# A nanobody against a PTS EIIB domain

Our target was a PTS EIIB type-2 domain-containing protein from Gammaproteobacteria. Its site was a largely helical surface, with a hydrophobic patch beside a cluster of lysines.

The target sequence: MMKGLIVCRTGMGSSLMLKIKAQKIIDKHGWDIELEHDVLSGLATWQGIDFVLTMRDLTDEIEAAGFKAIGITDLMNSEEMETALISVIQGN

The starting binder, a nanobody of 116 residues: QVQLQESGGGLVQAGGSLRLSCVASGRIDDEWDNVWFRQAPGKERKFVAAIIDGRTFYAESVKGRFTISRDNAKNTVHLQMNSLKPEDTAVYYCHSDRDDTYESYWGKGTQVTVSS

Predicted complex (target, then binder):
């Protein structure tokens, strides 16, 4: 069981929508990943997170806070999202 | 290939209403996810409302004021915007995607300006 956190800079609706899209891909592959979502300002309250999926422009800030960050450029690009999740599964 | 065209934007006073439409040139039906985004000058593009797997979702800032709907007969997605505020001023973009085929299309946007 891996635990992932989806983070957008603002707007809990955006991170929820991204989580829903990511969950569809996880379900398609049968991967053992648990997802939560939050805004960037809530990041410091999370523990036990194996990775953070986020927009590319936030990855440096998230890594500076002590989390492994995976960045995407287009939150509506399912292929990019799938590639990012595959990299997580493969230990990249 | 699907092309999306937004319409219904314009200038409106605070407290007013607008109805945005997004018309697709090809078939979009219940297999497609539909999302509205908006982008204010100098800001990132932000989620507004979505229909995903037949369920509706809204950004907290618009919940209770905006309603997304789809008319499959007309290949059209609507965004009804009520109780508009100056903070709603943005270019509104529609997006349609289908995860099982990786198809993803953006409209060109329609300007909404809410004056105080």
């Amino acid at each position: 069981m891996m635990k992932g956190l989806i983070v957008c800079r603002t707007g809990m609706g955006s991170s929820l929508m991204l989580k829903i899209k990511a969950q569809k891909i996880i379900d398609k592959h049968g991967w053992d990943i648990e997802l939560e979502h939050d805004v960037l300002s809530g990041l410091a309250t999370w523990q036990g997170i194996d990775f953070v999926l986020t927009m590319r422009d936030l990855t440096d800030e998230i890594e500076a806070a002590g989390f492994k960050a995976i960045g995407i450029t287009d939150l509506m690009n399912s292929e990019e999202m799938e590639t990012a999740l595959i990299s997580v599964i493969q230990g990249n | 290939q699907v092309q999306l065209q937004e319409s219904g934007g314009g200038l409106v006073q605070a407290g007013g209403s607008l109805r945005l439409s997004c018309v697709a040139s090809g078939r979009i039906d219940d297999e497609w996810d539909n999302v509205w985004f908006r982008q204010a000058p100098g800001k990132e593009r932000k989620f507004v409302a979505a229909i995903i797997d037949g369920r509706t979702f809204y950004a907290e800032s618009v919940k209770g004021r905006f309603t997304i709907s789809r008319d499959n007969a007309k290949n059209t997605v609507h965004l009804q915007m009520n109780s508009l505020k100056p903070e709603d001023t943005a270019v509104y973009y529609c997006h349609s995607d289908r995860d099982d085929t990786y198809e993803s299309y953006w409209g060109k946007g329609t300007q909404v300006t809410v004056s105080s």

Every structure and every effect on binding described here came from computational prediction, not from a laboratory experiment. Numbering runs sequentially along each chain, without an antibody scheme.

At the outset, the binder's Asp33, Asp53, Asp97 and Asp99 faced the target's Lys21 and Lys24, while its hydrophobic side chains covered the target's Met17, Ile20 and Met76. Each mutant was built from, and compared with, the best design so far, which I'll call the reference.

## The CDR loops around the target's lysines

We began with a mutation in the binder's CDR3: asparagine in place of Asp97. The predicted outcome for binding was no change. The salt bridge to target Lys21 became a hydrogen bond, and binder Trp106 lost contact with target Met76. A neutral polar partner apparently served this lysine about as well, and the starting design remained the reference.

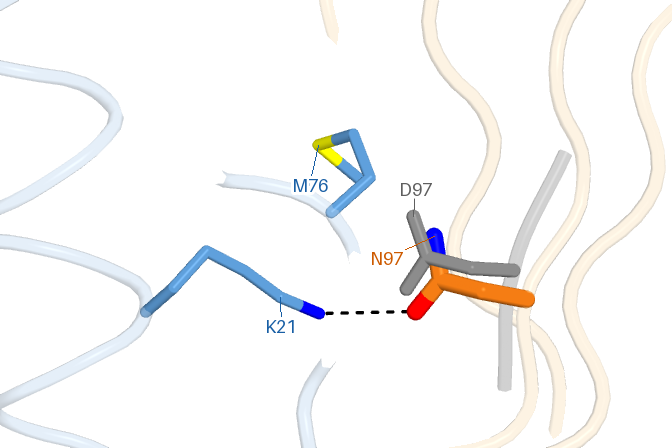
Asparagine (orange) in place of Asp97 (gray), with target Lys21 and Met76 (blue). In every panel, a dashed line is a polar contact in that particular model; only those that persist from model to model count as bonds in the text.

With tyrosine in place of Asp53, in CDR2, the modelled complex was about equally stable. The aspartate had formed a salt bridge with target Lys24; the tyrosine lay against that lysine and hydrogen-bonded to target Asp27. The new interactions may simply have paid for the lost one.

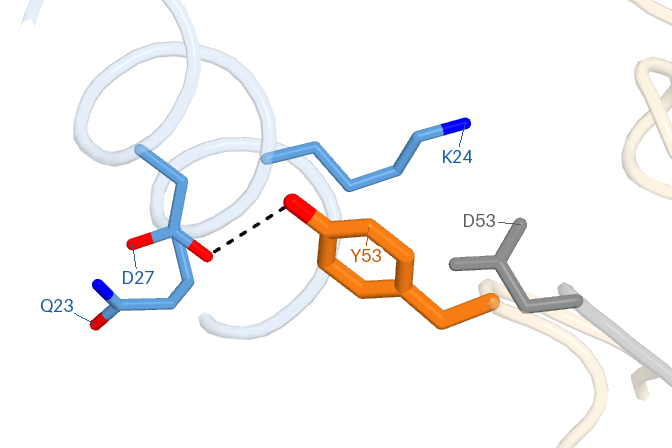
Tyrosine in place of Asp53, with target Gln23, Lys24 and Asp27.

Serine in place of Ala59, also in CDR2, was evaluated next, and the computed call was neutral. Neither residue kept a steady contact with the target, so the added hydroxyl presumably had little to offer.

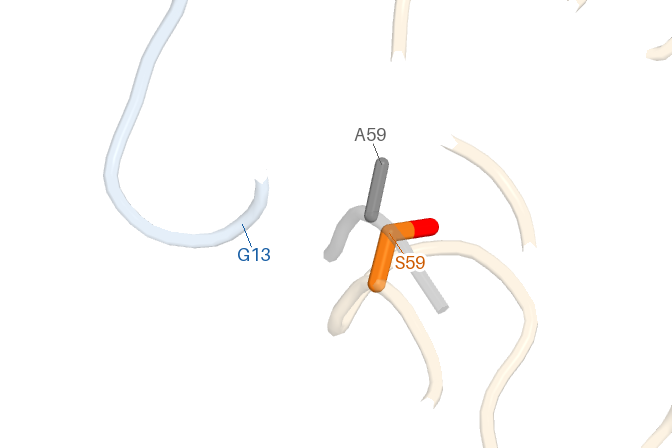
Serine in place of Ala59, with target Gly13.

With threonine in place of Tyr102, in CDR3, the binder was expected to hold the target about as tightly as the reference. The tyrosine had rested against target Ser78 and Glu79 and hydrogen-bonded to Glu82, whereas threonine only grazed Glu79. Binder Asp99 also lost its links to target Lys21 and Ser78. The contacts did not explain why these losses cost so little.

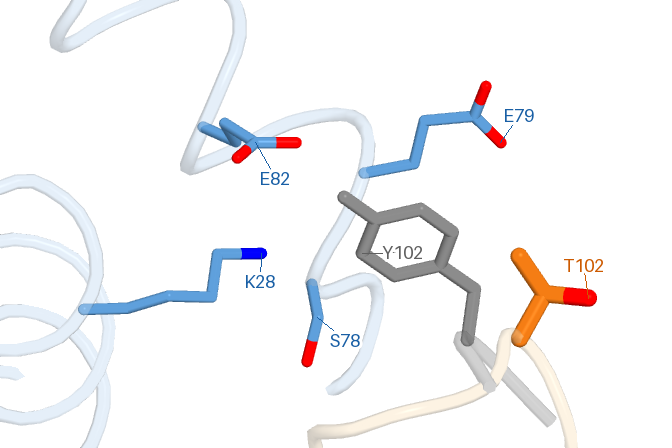
Threonine in place of Tyr102, with target Lys28, Ser78, Glu79 and Glu82.

Introducing asparagine in place of Ser104, further along CDR3, gave no shift in predicted binding. Both side chains merely brushed target Met76, which suggested a peripheral position. Binder Tyr102 lost its packing against target Ser78, at no evident cost.

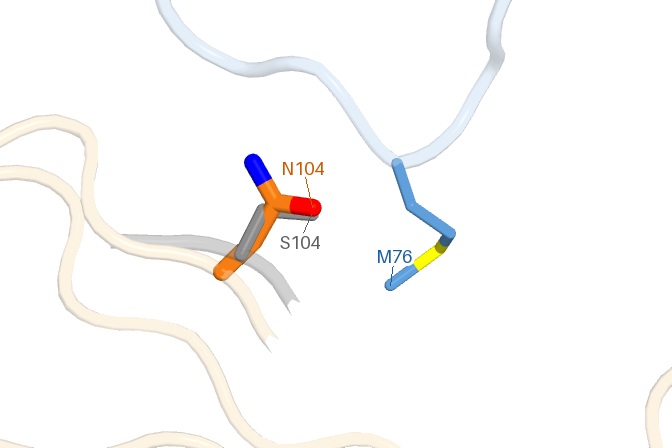
Asparagine in place of Ser104, with target Met76.

Another mutation was made in CDR3: lysine in place of Asp99. The predicted outcome was a decline in binding. The aspartate had formed salt bridges with target Lys21 and Lys24 and a hydrogen bond with Ser78. The mutant could not be placed reliably on the target, so the reason is an inference: a positive charge beside those lysines probably turned attraction into repulsion.

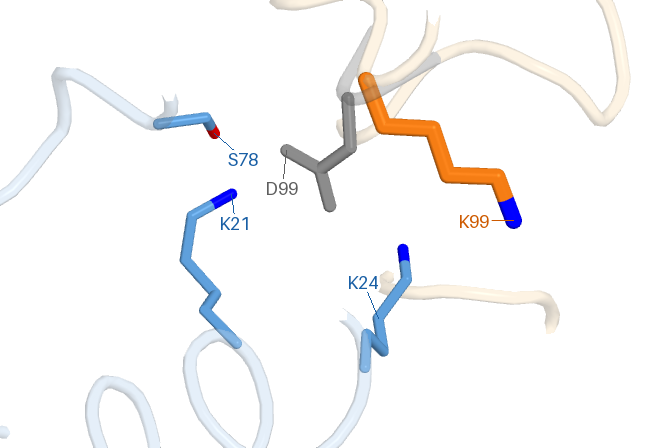
Lysine in place of Asp99, with target Lys21, Lys24 and Ser78.

With glutamate in place of Asp53, back in CDR2, the complex was computed to be about as stable as before. The longer acid leaned on target Lys24 without keeping the salt bridge, and binder Tyr102 lost contact with target Ser78. As with tyrosine at position 53, this particular bridge looked dispensable.

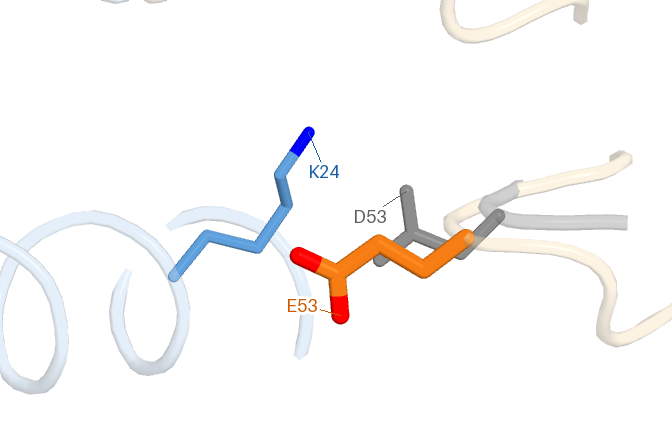
Glutamate in place of Asp53, with target Lys24.

## The helical surfaces around target Ile20 and Ser78

Tryptophan in place of Ile52, in CDR2, was assessed for its effect on binding, and the prediction was unfavorable. The isoleucine had sat against target Ile20, one aliphatic side chain on another. No trustworthy arrangement emerged for the mutant, but its broad, rigid ring may have been a poor fit against the helix.

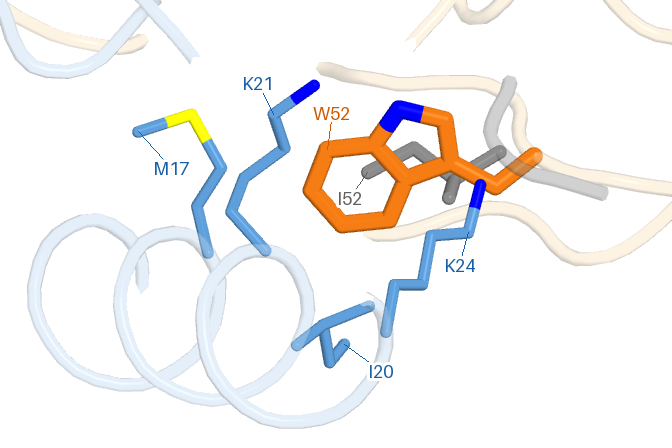
Tryptophan in place of Ile52, with target Met17, Ile20, Lys21 and Lys24.

Given alanine in place of Tyr102, the binder was predicted to bind about as tightly as the reference. Alanine kept contact with target Glu79 but gave up Ser78 and Glu82, and binder Asp99 lost its bridge to target Lys21. In this reference, even removing the whole ring seemed tolerable.

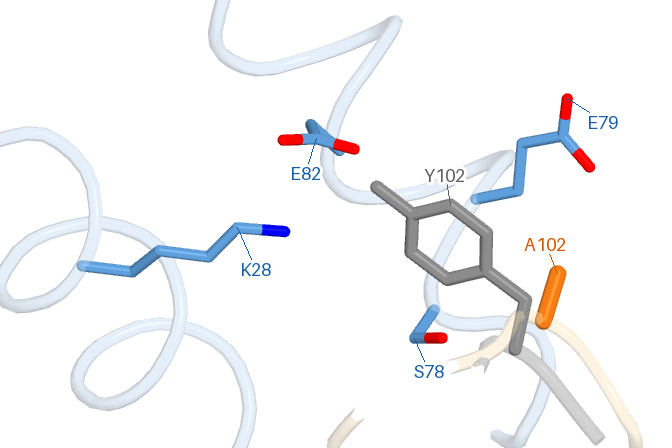
Alanine in place of Tyr102, with target Lys28, Ser78, Glu79 and Glu82.

Putting asparagine in place of Tyr102 brought no shift in computed binding. Of the tyrosine's contacts, only a faint touch on target Glu79 survived, and binder Asp99 again lost its bridge to target Lys21. The polar amide did not reproduce the hydrogen bond to target Glu82, perhaps for lack of reach.

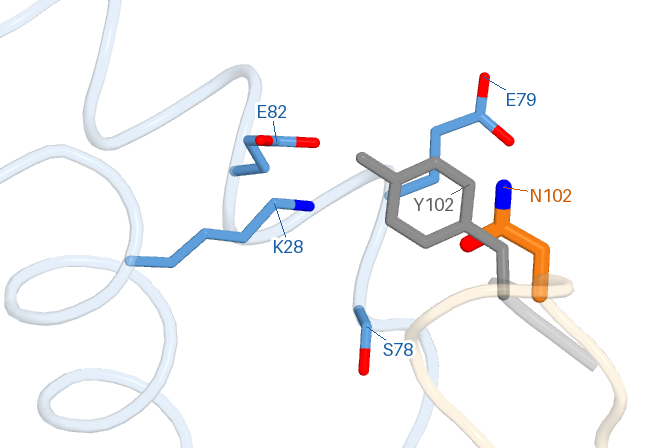
Asparagine in place of Tyr102, with target Lys28, Ser78, Glu79 and Glu82.

The next mutant carried histidine in place of Ile52. The outcome for modelled binding was a decline. Where isoleucine had met target Ile20, there was now no dependable picture of the complex. Histidine is smaller and more polar than tryptophan, yet both fared worse, which suggested that flat rings suited this spot less than a branched hydrocarbon did.

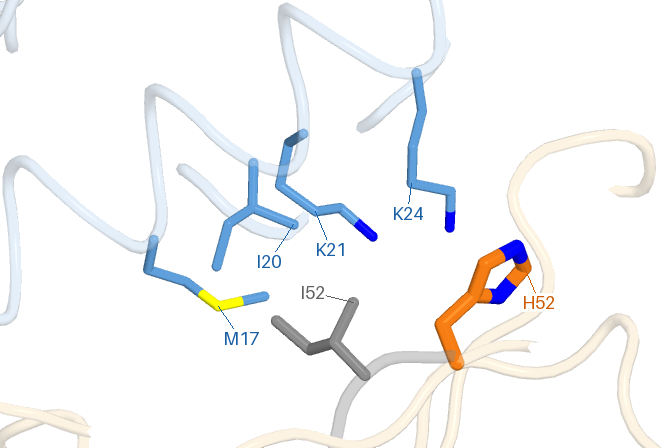
Histidine in place of Ile52, with target Met17, Ile20, Lys21 and Lys24.

With glutamate in place of Asp97, in CDR3, the predicted complex was more stable, and this mutant became the reference. Glutamate kept the salt bridge to target Lys21 and added a hydrogen bond to Ser78. Binder Asp99 gave up its own links to those residues, while binder Tyr102 gained packing against target Glu82. The extra methylene plausibly let one side chain serve both Lys21 and Ser78, which neither aspartate nor asparagine had done from this position.

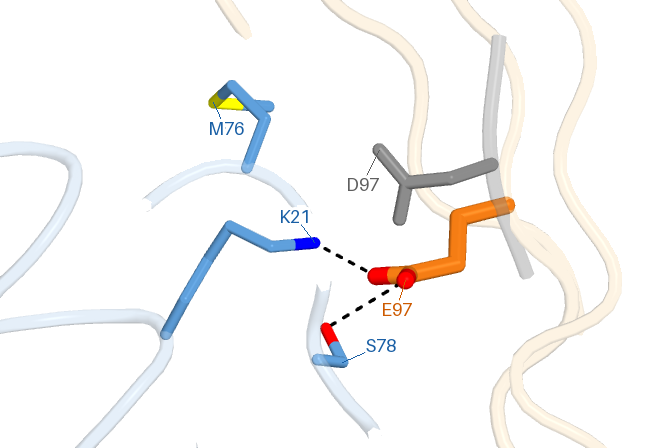
Glutamate in place of Asp97, with target Lys21, Met76 and Ser78.

Valine in place of Tyr102 was evaluated on this new reference, and the computed call was strongly unfavorable. Here the tyrosine had hydrogen-bonded to target Lys28 and Glu82 and lain across Ser78, Glu79 and Glu82. With valine, which has no hydroxyl, the binder's placement became uncertain. The tyrosine may have mattered more once Glu97 was present, since threonine, alanine and asparagine had been tolerated earlier. But both the substitute and the reference differed, so we could not separate the two causes.

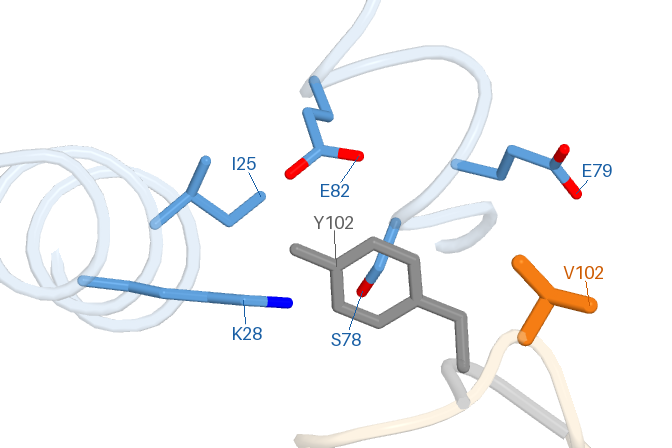
Valine in place of Tyr102, laid onto the earlier design's pose, with target Ile25, Lys28, Ser78, Glu79 and Glu82.

## CDR2 along the helix from target Gly13 to Lys24

With tyrosine in place of Phe57, the binder was expected to bind about as tightly as the reference. Either ring rested on target Ile20, and the added hydroxyl found no partner on the target.

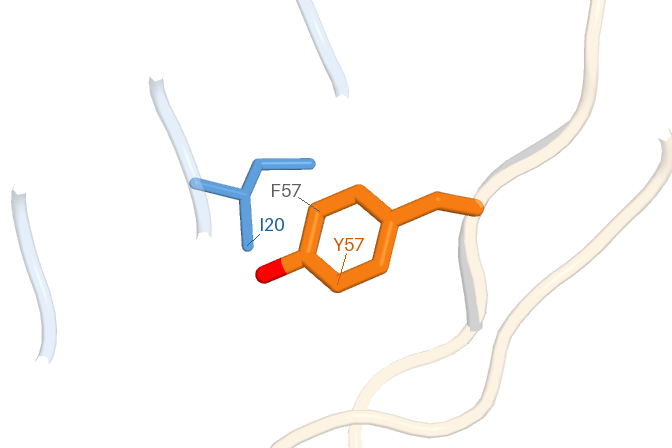
Tyrosine in place of Phe57, with target Ile20.

Introducing valine in place of Phe57 gave an improvement in predicted binding, and the mutation was carried forward alongside Glu97. Whereas the ring had touched target Ile20, valine settled against Gly13 and Leu16. Binder Arg55 picked up the contact with Ile20, and binder Asp53 lost its bridge to target Lys24. Glycine leaves a helix backbone exposed, and a compact hydrophobic residue may have nestled there more readily than either aromatic ring.

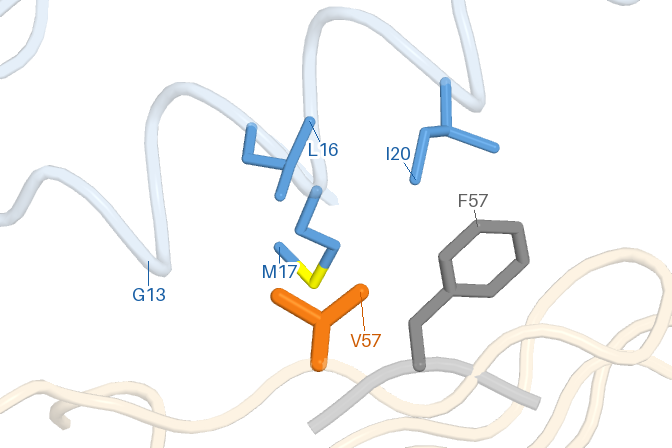
Valine in place of Phe57, with target Gly13, Leu16, Met17 and Ile20.

A mutation was then made next door: phenylalanine in place of Tyr58. The predicted outcome was an improvement in binding, and Phe58 joined the reference. Both rings only skimmed target Gly13, so the differences lay elsewhere. Binder Asp33 and Asp53 regained salt bridges to target Lys21 and Lys24, respectively. Target Met17 gained contact with binder Val57 while losing Val35 and Ala50, and binder Phe37 left target Leu75. Removing the hydroxyl may have subtly reseated the binder, but the residue's own contacts did not explain the gain.

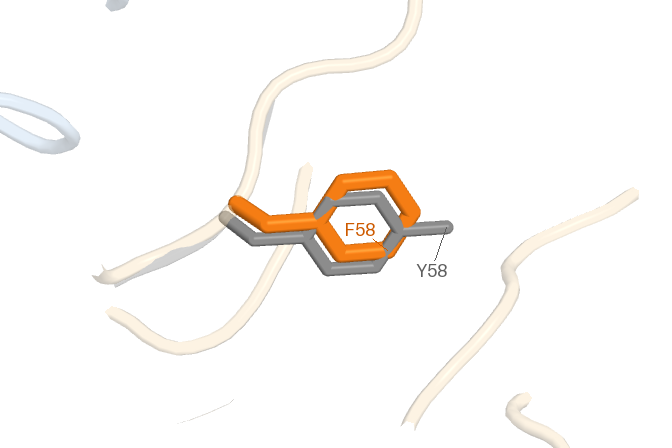
Phenylalanine in place of Tyr58, with no target residue close enough to be drawn.

With valine in place of Ile52, the modelled complex was about equally stable, so isoleucine stayed. Valine kept the contacts with target Met17, Ile20 and Lys21 but not Lys24. That lysine gained packing from binder Asp99 and lost its bridge to Asp53, while binder Val57 lost target Met17. Set beside tryptophan and histidine, this result supported a preference for branched aliphatic side chains.

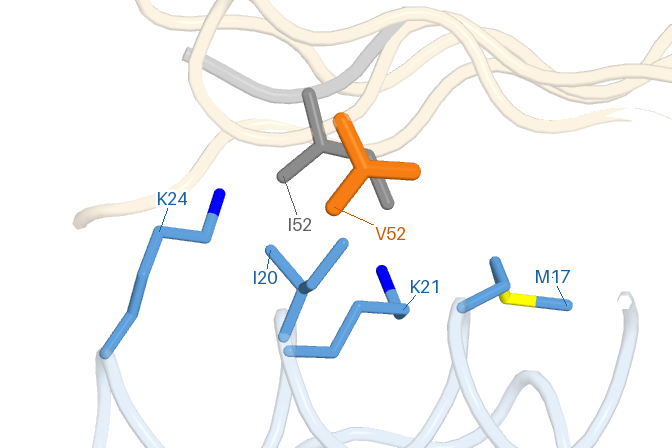
Valine in place of Ile52, with target Met17, Ile20, Lys21 and Lys24.

Valine in place of Arg55 was assessed, and the prediction for binding was neutral. Arginine had lain against target Ile20, which valine scarcely reached, and binder Ile52 lost contact with target Met17. Neither the arginine's length nor its charge appeared essential, and the reference was unchanged.

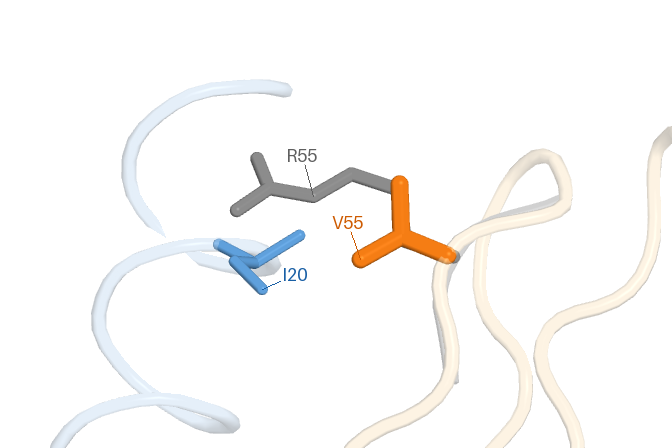
Valine in place of Arg55, with target Ile20.

## CDR3 between target Lys21 and Ser78

With phenylalanine in place of Glu97, the binder was predicted to bind far less tightly. Glutamate had supplied a salt bridge to target Lys21 and a hydrogen bond to Ser78, and the mutant yielded no reliable bound arrangement. Aspartate, asparagine and glutamate had each offered the lysine an oxygen; a bulky nonpolar ring probably left it without a suitable partner.

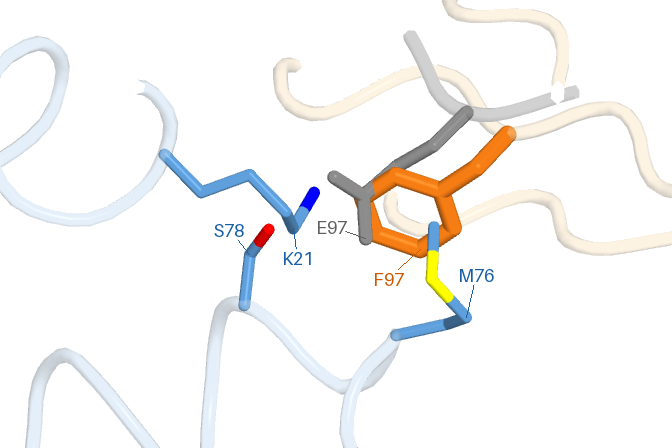
Phenylalanine in place of Glu97, with target Lys21, Met76 and Ser78.

## The interface as a whole

The best design carried glutamate in place of Asp97, valine in place of Phe57 and phenylalanine in place of Tyr58. Its predicted binding was far better than that of the starting design, although confidence in the modelled interface was only moderate.

Its sequence: QVQLQESGGGLVQAGGSLRLSCVASGRIDDEWDNVWFRQAPGKERKFVAAIIDGRTVFAESVKGRFTISRDNAKNTVHLQMNSLKPEDTAVYYCHSERDDTYESYWGKGTQVTVSS

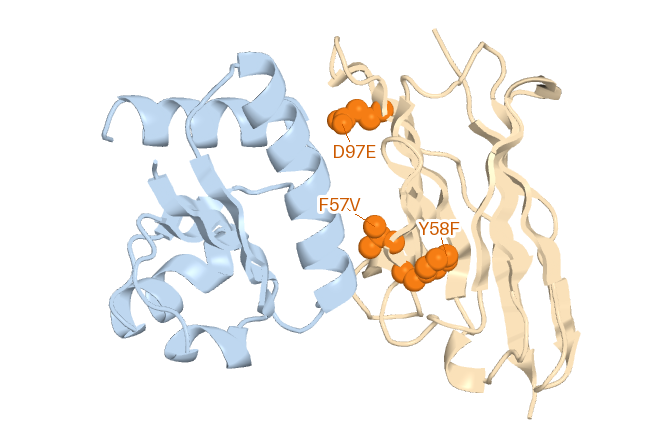
The whole final complex, with the target pale blue, the binder pale orange and the side chains that differ from the start as orange spheres.

So what did this target want from a binder? Opposite its lysines, the predictions favored acidic side chains. Glutamate did best at binder position 97, reaching both Lys21 and Ser78 of the target. Binder Asp33 and Asp99 supplied further salt bridges, while Asp53 was replaceable.

Along the target's hydrophobic stretch, they favored compact, branched residues: isoleucine or valine at binder position 52 and valine at 57, with phenylalanine beside it at 58. Binder Phe47 also covered this helix, and binder Val35, Phe37 and His95 met target Met76, though these positions, like Asp33, were never varied. With Glu97 present, tyrosine at 102 looked worth keeping for its reach to target Lys28 and Glu82.

The predictions argued against tryptophan or histidine at binder position 52, a nonpolar ring at 97, a positive charge at 99 and, alongside Glu97, valine at 102.